Q: What is the target, and how does the starting design sit on it?

A: The target is the osmotically inducible protein OsmC from Flavobacterium, possibly a single domain of it, and the binder is an 88-residue minibinder. All structures and binding outcomes here are computed, not measured.

Q: Here is the target sequence: MVRISARIGTTNYTTHIKGSHQIIADEPAEKGGSNQGLNPGELLAASLASCSLITIRMYAQRKEWDLTSAYVEISYDHDIKENTANMIKHITLSGNLDEEQRQRLKYIAGKCPVHRILEKSVTIESFLTDAV

And here is the starting binder: GLSEEEIEIVRSVVERVIARAEEAGKPSEHPDGAREFLAAVEDGEPKPSLDAVDFASVAYLFAAPEFSEEERRVMNKALDRAEERARQ

Computed backbone of the complex, before any changes:
């Protein structure tokens, strides 16, 4: 089970996020934020990026393939009017890997849990709770 | 091939992987591929789709620290064999 908590106060838009570790999210100054961390869109891309790279590393380790590093750039635009997004991953693999191994690693990155979640609809429920 | 004992190990591991996925609220996606993989291991026919093997592989990899060295070795053997069969 994944669980996080987050809090924003009166300062636009610094958000303190707590899970197993702590991070800060924000917006850039040109959007009225304090620029103290990645924005929500960047956090979404970071989730996909990290999940993809972890999956690649795990698979390469199981296969005992010589993967020395993996790198990904993720871009997307959110079409708010159509409520759609196209996320693009550009993957770079380093190590003594042949072309078949490289294609397998690219393919397996698409099987990571976050990639799978983003390809499907999610159910979201919201509840108001009293302050503690 | 896998021995009857090894098949029982695979079934046990896959069932635990499926149970973890169902507790996380994702029953429609991970279980189907993992079940197809398991059926191919148990029955030998039909050969599994590469998609199913790869879904099973990734779901297993994220759970692998929970399993013993013997369980991991047997699962790696089963996954490698299923991948080869799926590509034929």
């Amino acid at each position: 089970m994944v669980r996080i908590s987050a809090r924003i106060g009166t300062t636009n838009y610094t958000t303190h996020i707590k899970g197993s570790h702590q991070i800060i999210a924000d917006e850039p100054a040109e959007k009225g934020g304090s620029n103290q961390g990645l924005n929500p869109g960047e956090l979404l891309a970071a989730s996909l990026a990290s999940c993809s790279l972890i999956t690649i590393r795990m698979y390469a380790q199981r296969k005992e393939w010589d993967l020395t590093s993996a790198y990904v750039e993720i871009s997307y635009d959110h079409d708010i009017k159509e409520n759609t997004a196209n996320m693009i991953k550009h993957i770079t693999l380093s190590g003594n890997l042949d072309e078949e191994q490289r294609q397998r690693l690219k393919y397996i990155a698409g099987k990571c849990p976050v990639h799978r979640i983003l390809e499907k609809s999610v159910t979201i429920e919201s509840f108001l709770t009293d302050a503690v | 091939g896998l021995s009857e004992e090894e098949i029982e190990i695979v079934r046990s591991v896959v069932e635990r992987v499926i149970a973890r996925a169902e507790e996380a609220g994702k029953p429609s996606e991970h279980p189907d591929g993992a079940r197809e993989f398991l059926a191919a291991v148990e029955d030998g026919e039909p050969k599994p789709s590469l998609d199913a093997v790869d879904f099973a592989s990734v779901a297993y990899l994220f759970a692998a620290p929970e399993f013993s060295e013997e369980e991991r070795r047997v699962m790696n053997k089963a996954l490698d064999r299923a991948e080869e069969r799926a590509r034929q």

Which residues meet?

A: The binder faces a mostly helical site rich in arginine and lysine. Its third helix lays Phe55, Val58, Leu61 and Phe62 against a patch that includes the target's Ile54, Met58, Ile108 and Pro113. Around them, the binder's Glu29, Asp51, Asp54, Asp80 and Glu83 form salt bridges. Each variant is compared with the baseline, the best design up to that point.

Q: What does E83D do in the binder's fourth helix?

A: It is predicted to impair binding. Glu83 hydrogen-bonds to the target's Tyr59 and pairs with Arg62 and Lys63, whereas aspartate pairs only with Arg104. The charge is the same, so the shorter reach is the likely problem.

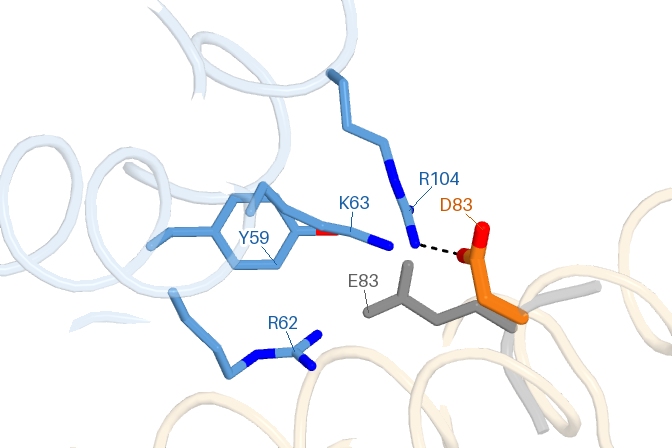
E83D beside the target's Tyr59, Arg62, Lys63 and Arg104, with the old side chain gray, the new one orange and target residues blue. Here and below, any dashes link polar atoms that lie close in one sampled model; the description keeps to bonds found in a majority of the models.

Q: And V58D, in the third helix?

A: Computed binding goes down sharply. Val58 nestles against the target's Thr55, Ile108 and Lys111. With aspartate, the binder cannot be placed reliably, so the new contacts are unknown. Plausibly, burying a charge here costs more than the nearby lysine can repay.

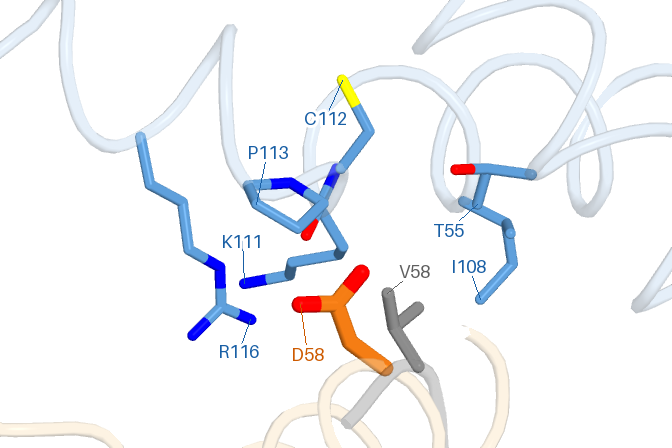
V58D with the target's Thr55, Ile108, Lys111, Pro113 and Arg116.

Q: How does H30Y fare in the second helix?

A: The modelled interaction gets stronger. His30 has no consistent contact with the target, but tyrosine hydrogen-bonds to the backbone of Lys111 and Cys112 and rests against Pro113 and Arg116. The binder's Pro27 also gains contact with the target's Arg116, Ile117 and Lys120. Tyrosine seems to suit this spot by offering a ring for packing and a hydroxyl that can reach the backbone. H30Y joins the baseline.

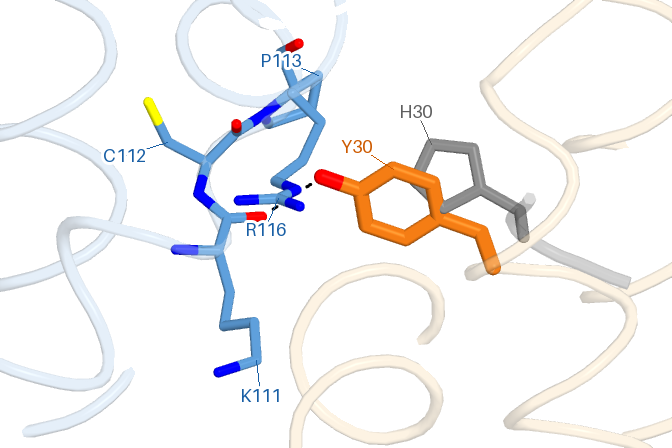
H30Y with the target's Lys111, Cys112, Pro113 and Arg116.

Q: What about D54Q, in the third helix?

A: This variant is a much poorer predicted binder. Glutamine keeps the aspartate's packing against the target's Ile108 and Lys111 and adds Tyr107, but loses the salt bridge to Arg104. The binder's Asp51 also stops packing against Lys111, and its Asn76 loses a backbone hydrogen bond with Arg62. Packing apparently cannot replace a negative charge here.

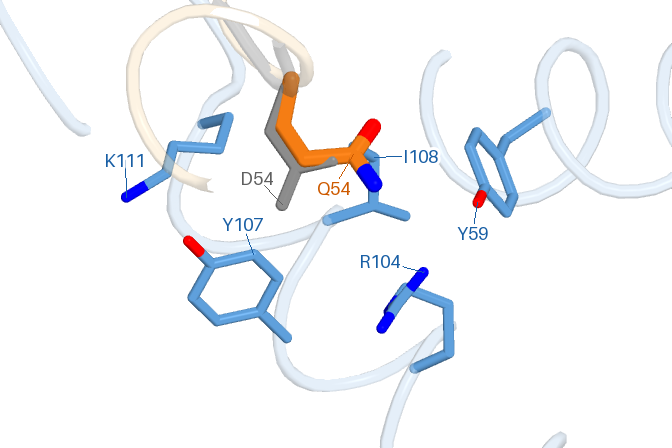
D54Q with the target's Arg104, Tyr107, Ile108 and Lys111.

Q: What happens with K26W, in the loop before the second helix?

A: It outperforms the baseline in silico. Lys26 only grazes the target's Pro113, while tryptophan settles against it. Aromatic rings pair well with proline, and removing a positive charge near a basic surface may also help. K26W is carried forward alongside H30Y.

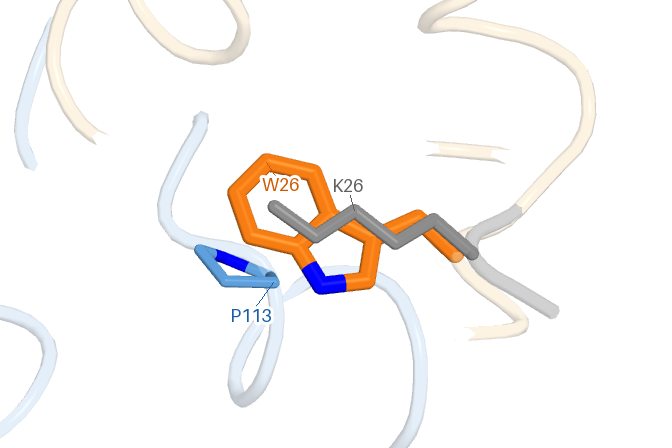
K26W with the target's Pro113.

Q: And L79Q, in the fourth helix?

A: Computed binding goes down. Leu79 lies against the target's Arg62, which glutamine hardly reaches, and the binder's Leu50 loses contact with Arg104. Arginine has a hydrocarbon stem beneath its charged tip, and leucine may be the better partner for it.

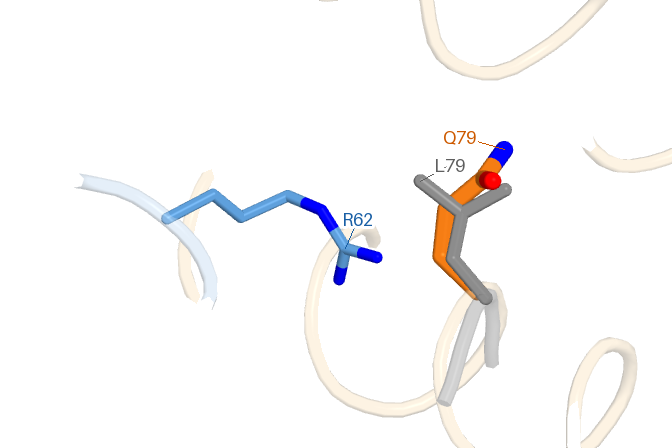
L79Q with the target's Arg62.

Q: What does R87Q do, near the end of that helix?

A: Predicted binding is about the same, so the baseline stays. Arg87 forms a salt bridge with the target's Glu100 but also sits near the positive Arg104. Glutamine gives up the bridge and merely brushes Arg104. The lost attraction and the relieved repulsion may roughly cancel.

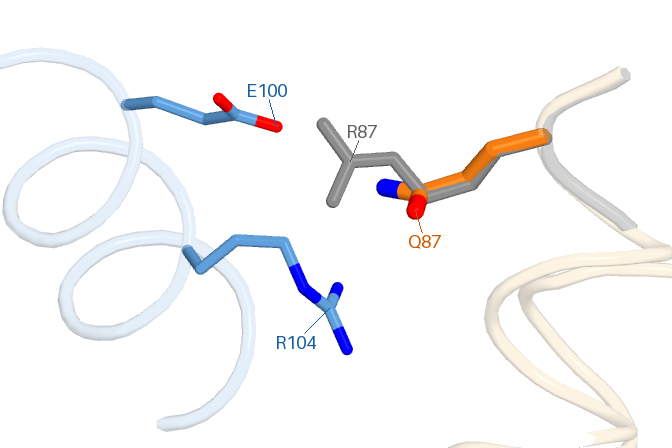
R87Q with the target's Glu100 and Arg104.

Q: How about L50W, in the third helix?

A: The modelled interaction is essentially unchanged, and leucine stays. Either side chain leans on the target's Arg104, so the larger ring finds no new partner. The binder's Glu83 loses the salt bridge it makes with Arg104 in this baseline, while its Arg87 no longer crowds that residue, which may be an even trade.

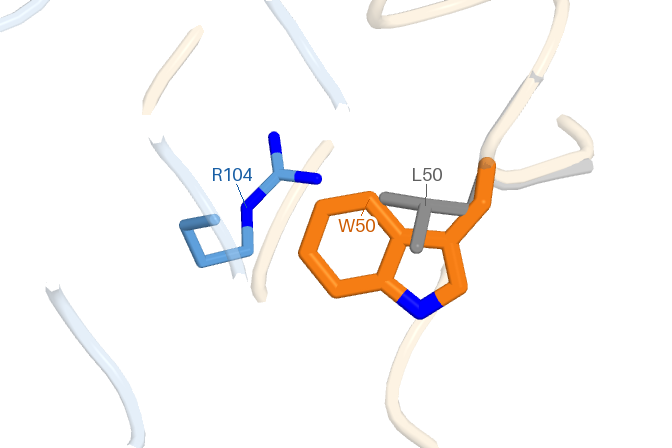
L50W with the target's Arg104.

Q: And I7V, in the first helix?

A: It performs about like the baseline in silico and is not kept. Neither isoleucine nor valine makes lasting contact with the target, so trimming a methyl group here has little apparent bearing on the interface.

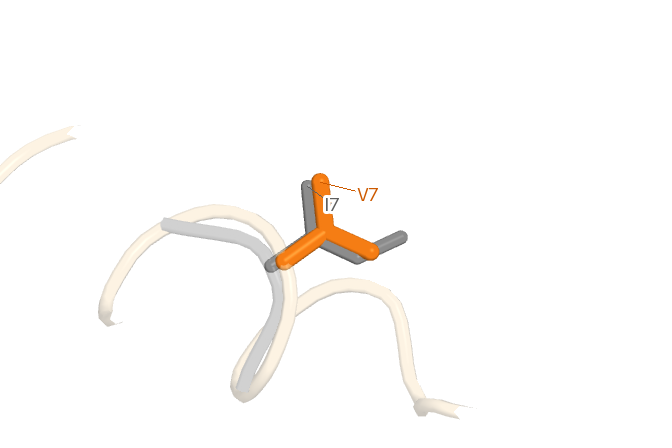
I7V, with no target residue close enough to be drawn.

Q: What does L79D do?

A: It is predicted to impair binding. Like leucine, aspartate packs against the target's Arg62, and it adds a salt bridge. However, the binder's Leu50 loses contact with Arg104, and its Asn76 loses the backbone hydrogen bond with Arg62. The local contacts alone don't explain the drop, but together with L79Q it suggests that this position prefers a nonpolar side chain.

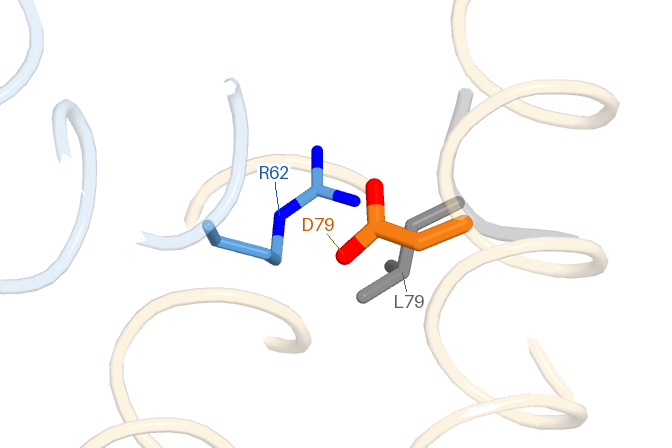
L79D with the target's Arg62.

Q: How does E83R compare?

A: It underperforms in silico. In this baseline, Glu83 hydrogen-bonds to the target's Tyr59 and pairs with Lys63 and Arg104. Arginine loses these bonds and presses a positive charge against Arg104. Elsewhere in the binder, Tyr60 gains contact with Arg62, Leu50 loses contact with Arg104, and Arg87 no longer sits close to it. Taken with E83D, this implies that both the charge and the length of glutamate matter.

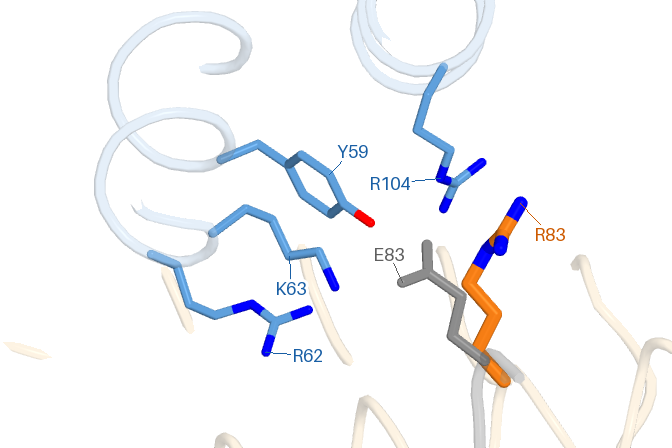
E83R with the target's Tyr59, Arg62, Lys63 and Arg104.

Q: What about S57D, in the third helix?

A: The variant is a better predicted binder. Ser57 scarcely meets the target's Tyr59 and Arg62, whereas aspartate packs against Tyr59 and forms a salt bridge with Arg62. These gains apparently outweigh the loss of Leu50's contact with the target's Arg104, Val58's with Ile108, and Asn76's backbone hydrogen bond with Arg62. Those contacts are therefore unlikely to explain the earlier drops by themselves. S57D enters the baseline.

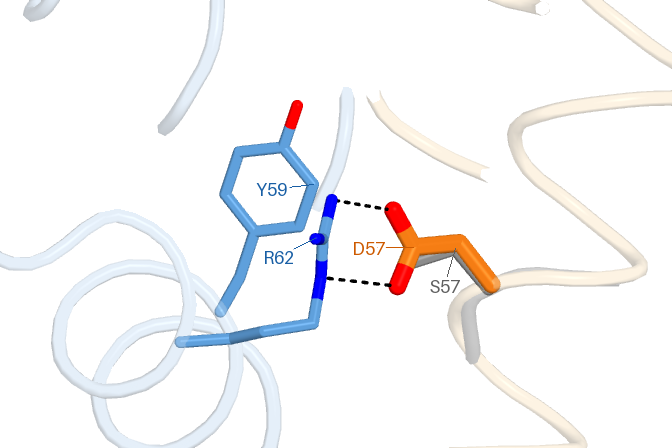
S57D with the target's Tyr59 and Arg62.

Q: And E29N, in the second helix?

A: The modelled interaction gets weaker. Glu29 forms salt bridges with the target's Arg116 and Lys120 and also lies against Lys120. Asparagine, shorter and neutral, only skims Arg116, so the lost charge pairing is the probable cause.

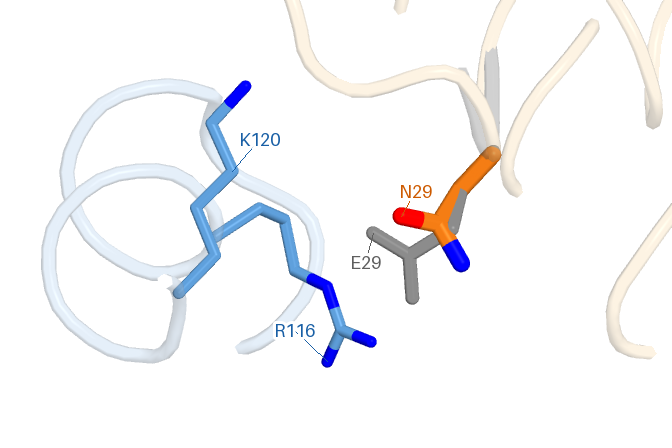
E29N with the target's Arg116 and Lys120.

Q: What happens with D80S, in the fourth helix?

A: Computed binding falls. Asp80 pairs with the target's Arg62 and Lys63, while serine makes only glancing contact with Arg62. A small hydroxyl seems a poor substitute for a carboxylate beside these adjacent positive charges.

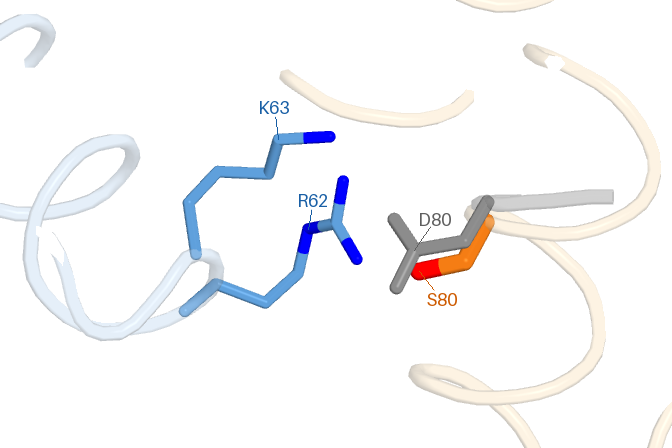
D80S with the target's Arg62 and Lys63.

Q: How does E29K fare?

A: It is a poorer predicted binder than the baseline. Lysine gives up the glutamate's salt bridges to the target's Arg116 and Lys120 and puts a positive charge near Arg116. The binder's Pro27 also loses contact with Lys120. Since neutral asparagine underperforms too, the missing negative charge is probably the shared cause.

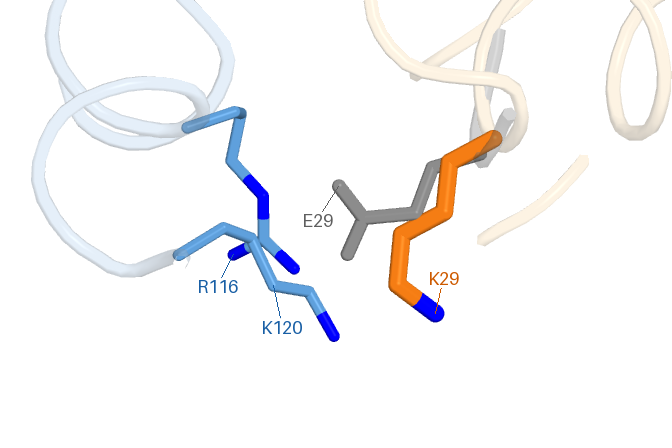
E29K with the target's Arg116 and Lys120.

Q: And R87K?

A: Computed binding holds about level, and arginine stays. Lysine reproduces both the salt bridge with the target's Glu100 and the unfavorable closeness to Arg104. Along with R87Q, this points to a tolerant position.

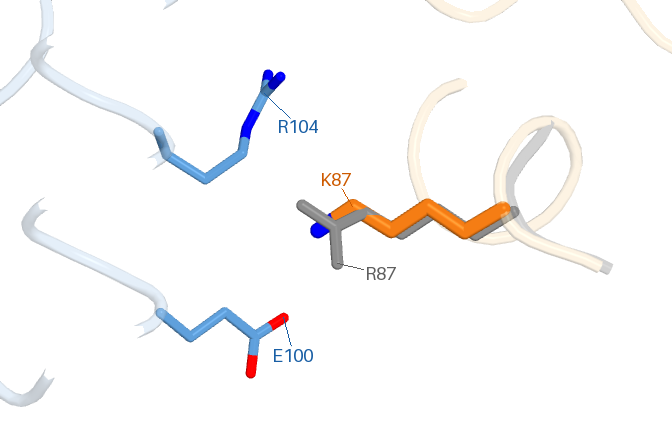
R87K with the target's Glu100 and Arg104.

Q: Which design is best overall?

A: The one carrying K26W, H30Y and S57D. It is a far better predicted binder than the start, and its interface is modelled with confidence. Each retained mutation replaces a side chain that made little or no contact with one that engages the target.

Its sequence is: GLSEEEIEIVRSVVERVIARAEEAGWPSEYPDGAREFLAAVEDGEPKPSLDAVDFADVAYLFAAPEFSEEERRVMNKALDRAEERARQ

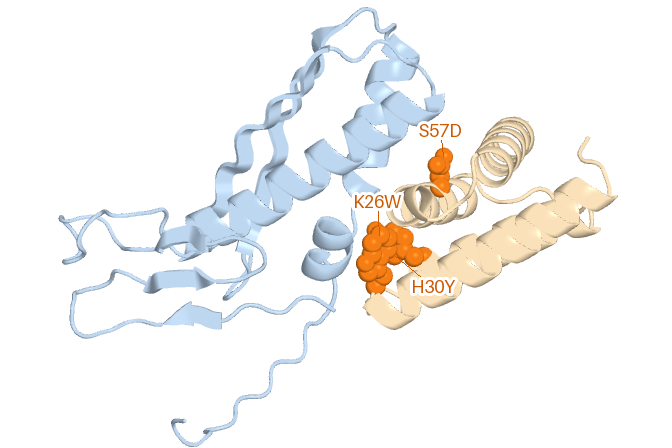
The final complex, with the target pale blue, the binder pale orange and the side chains that differ from the start as orange spheres.

Q: What does this target want from a binder?

A: The predictions favor a nonpolar center surrounded by well-placed acids. The binder's Phe55, Val58, Leu61 and Phe62 form that center, though only Val58 is probed here. Beside it, they favor aromatic rings at the target's Pro113: tryptophan at binder position 26, and tyrosine at 30, where it also bonds to the target backbone.

Among the binder's acids, they favor Asp54 for the target's Arg104, Asp57 for Arg62, Asp80 for Arg62 and Lys63, and Glu29 for Arg116 and Lys120. Position 83 does best with glutamate, which reaches Tyr59 and Lys63. Binder positions 7, 50 and 87 tolerate the substitutions tried.

The predictions weigh most heavily against putting aspartate in place of Val58 and neutralizing Asp54. They also disfavor removing the acid at 29 or 80, reversing the charge at 29 or 83, shortening Glu83, and making Leu79 polar. Even on this positive surface, an added acid is favored only in the right place: aspartate pairs with the target's Arg62 from either 57 or 79, yet is predicted to improve binding only at 57.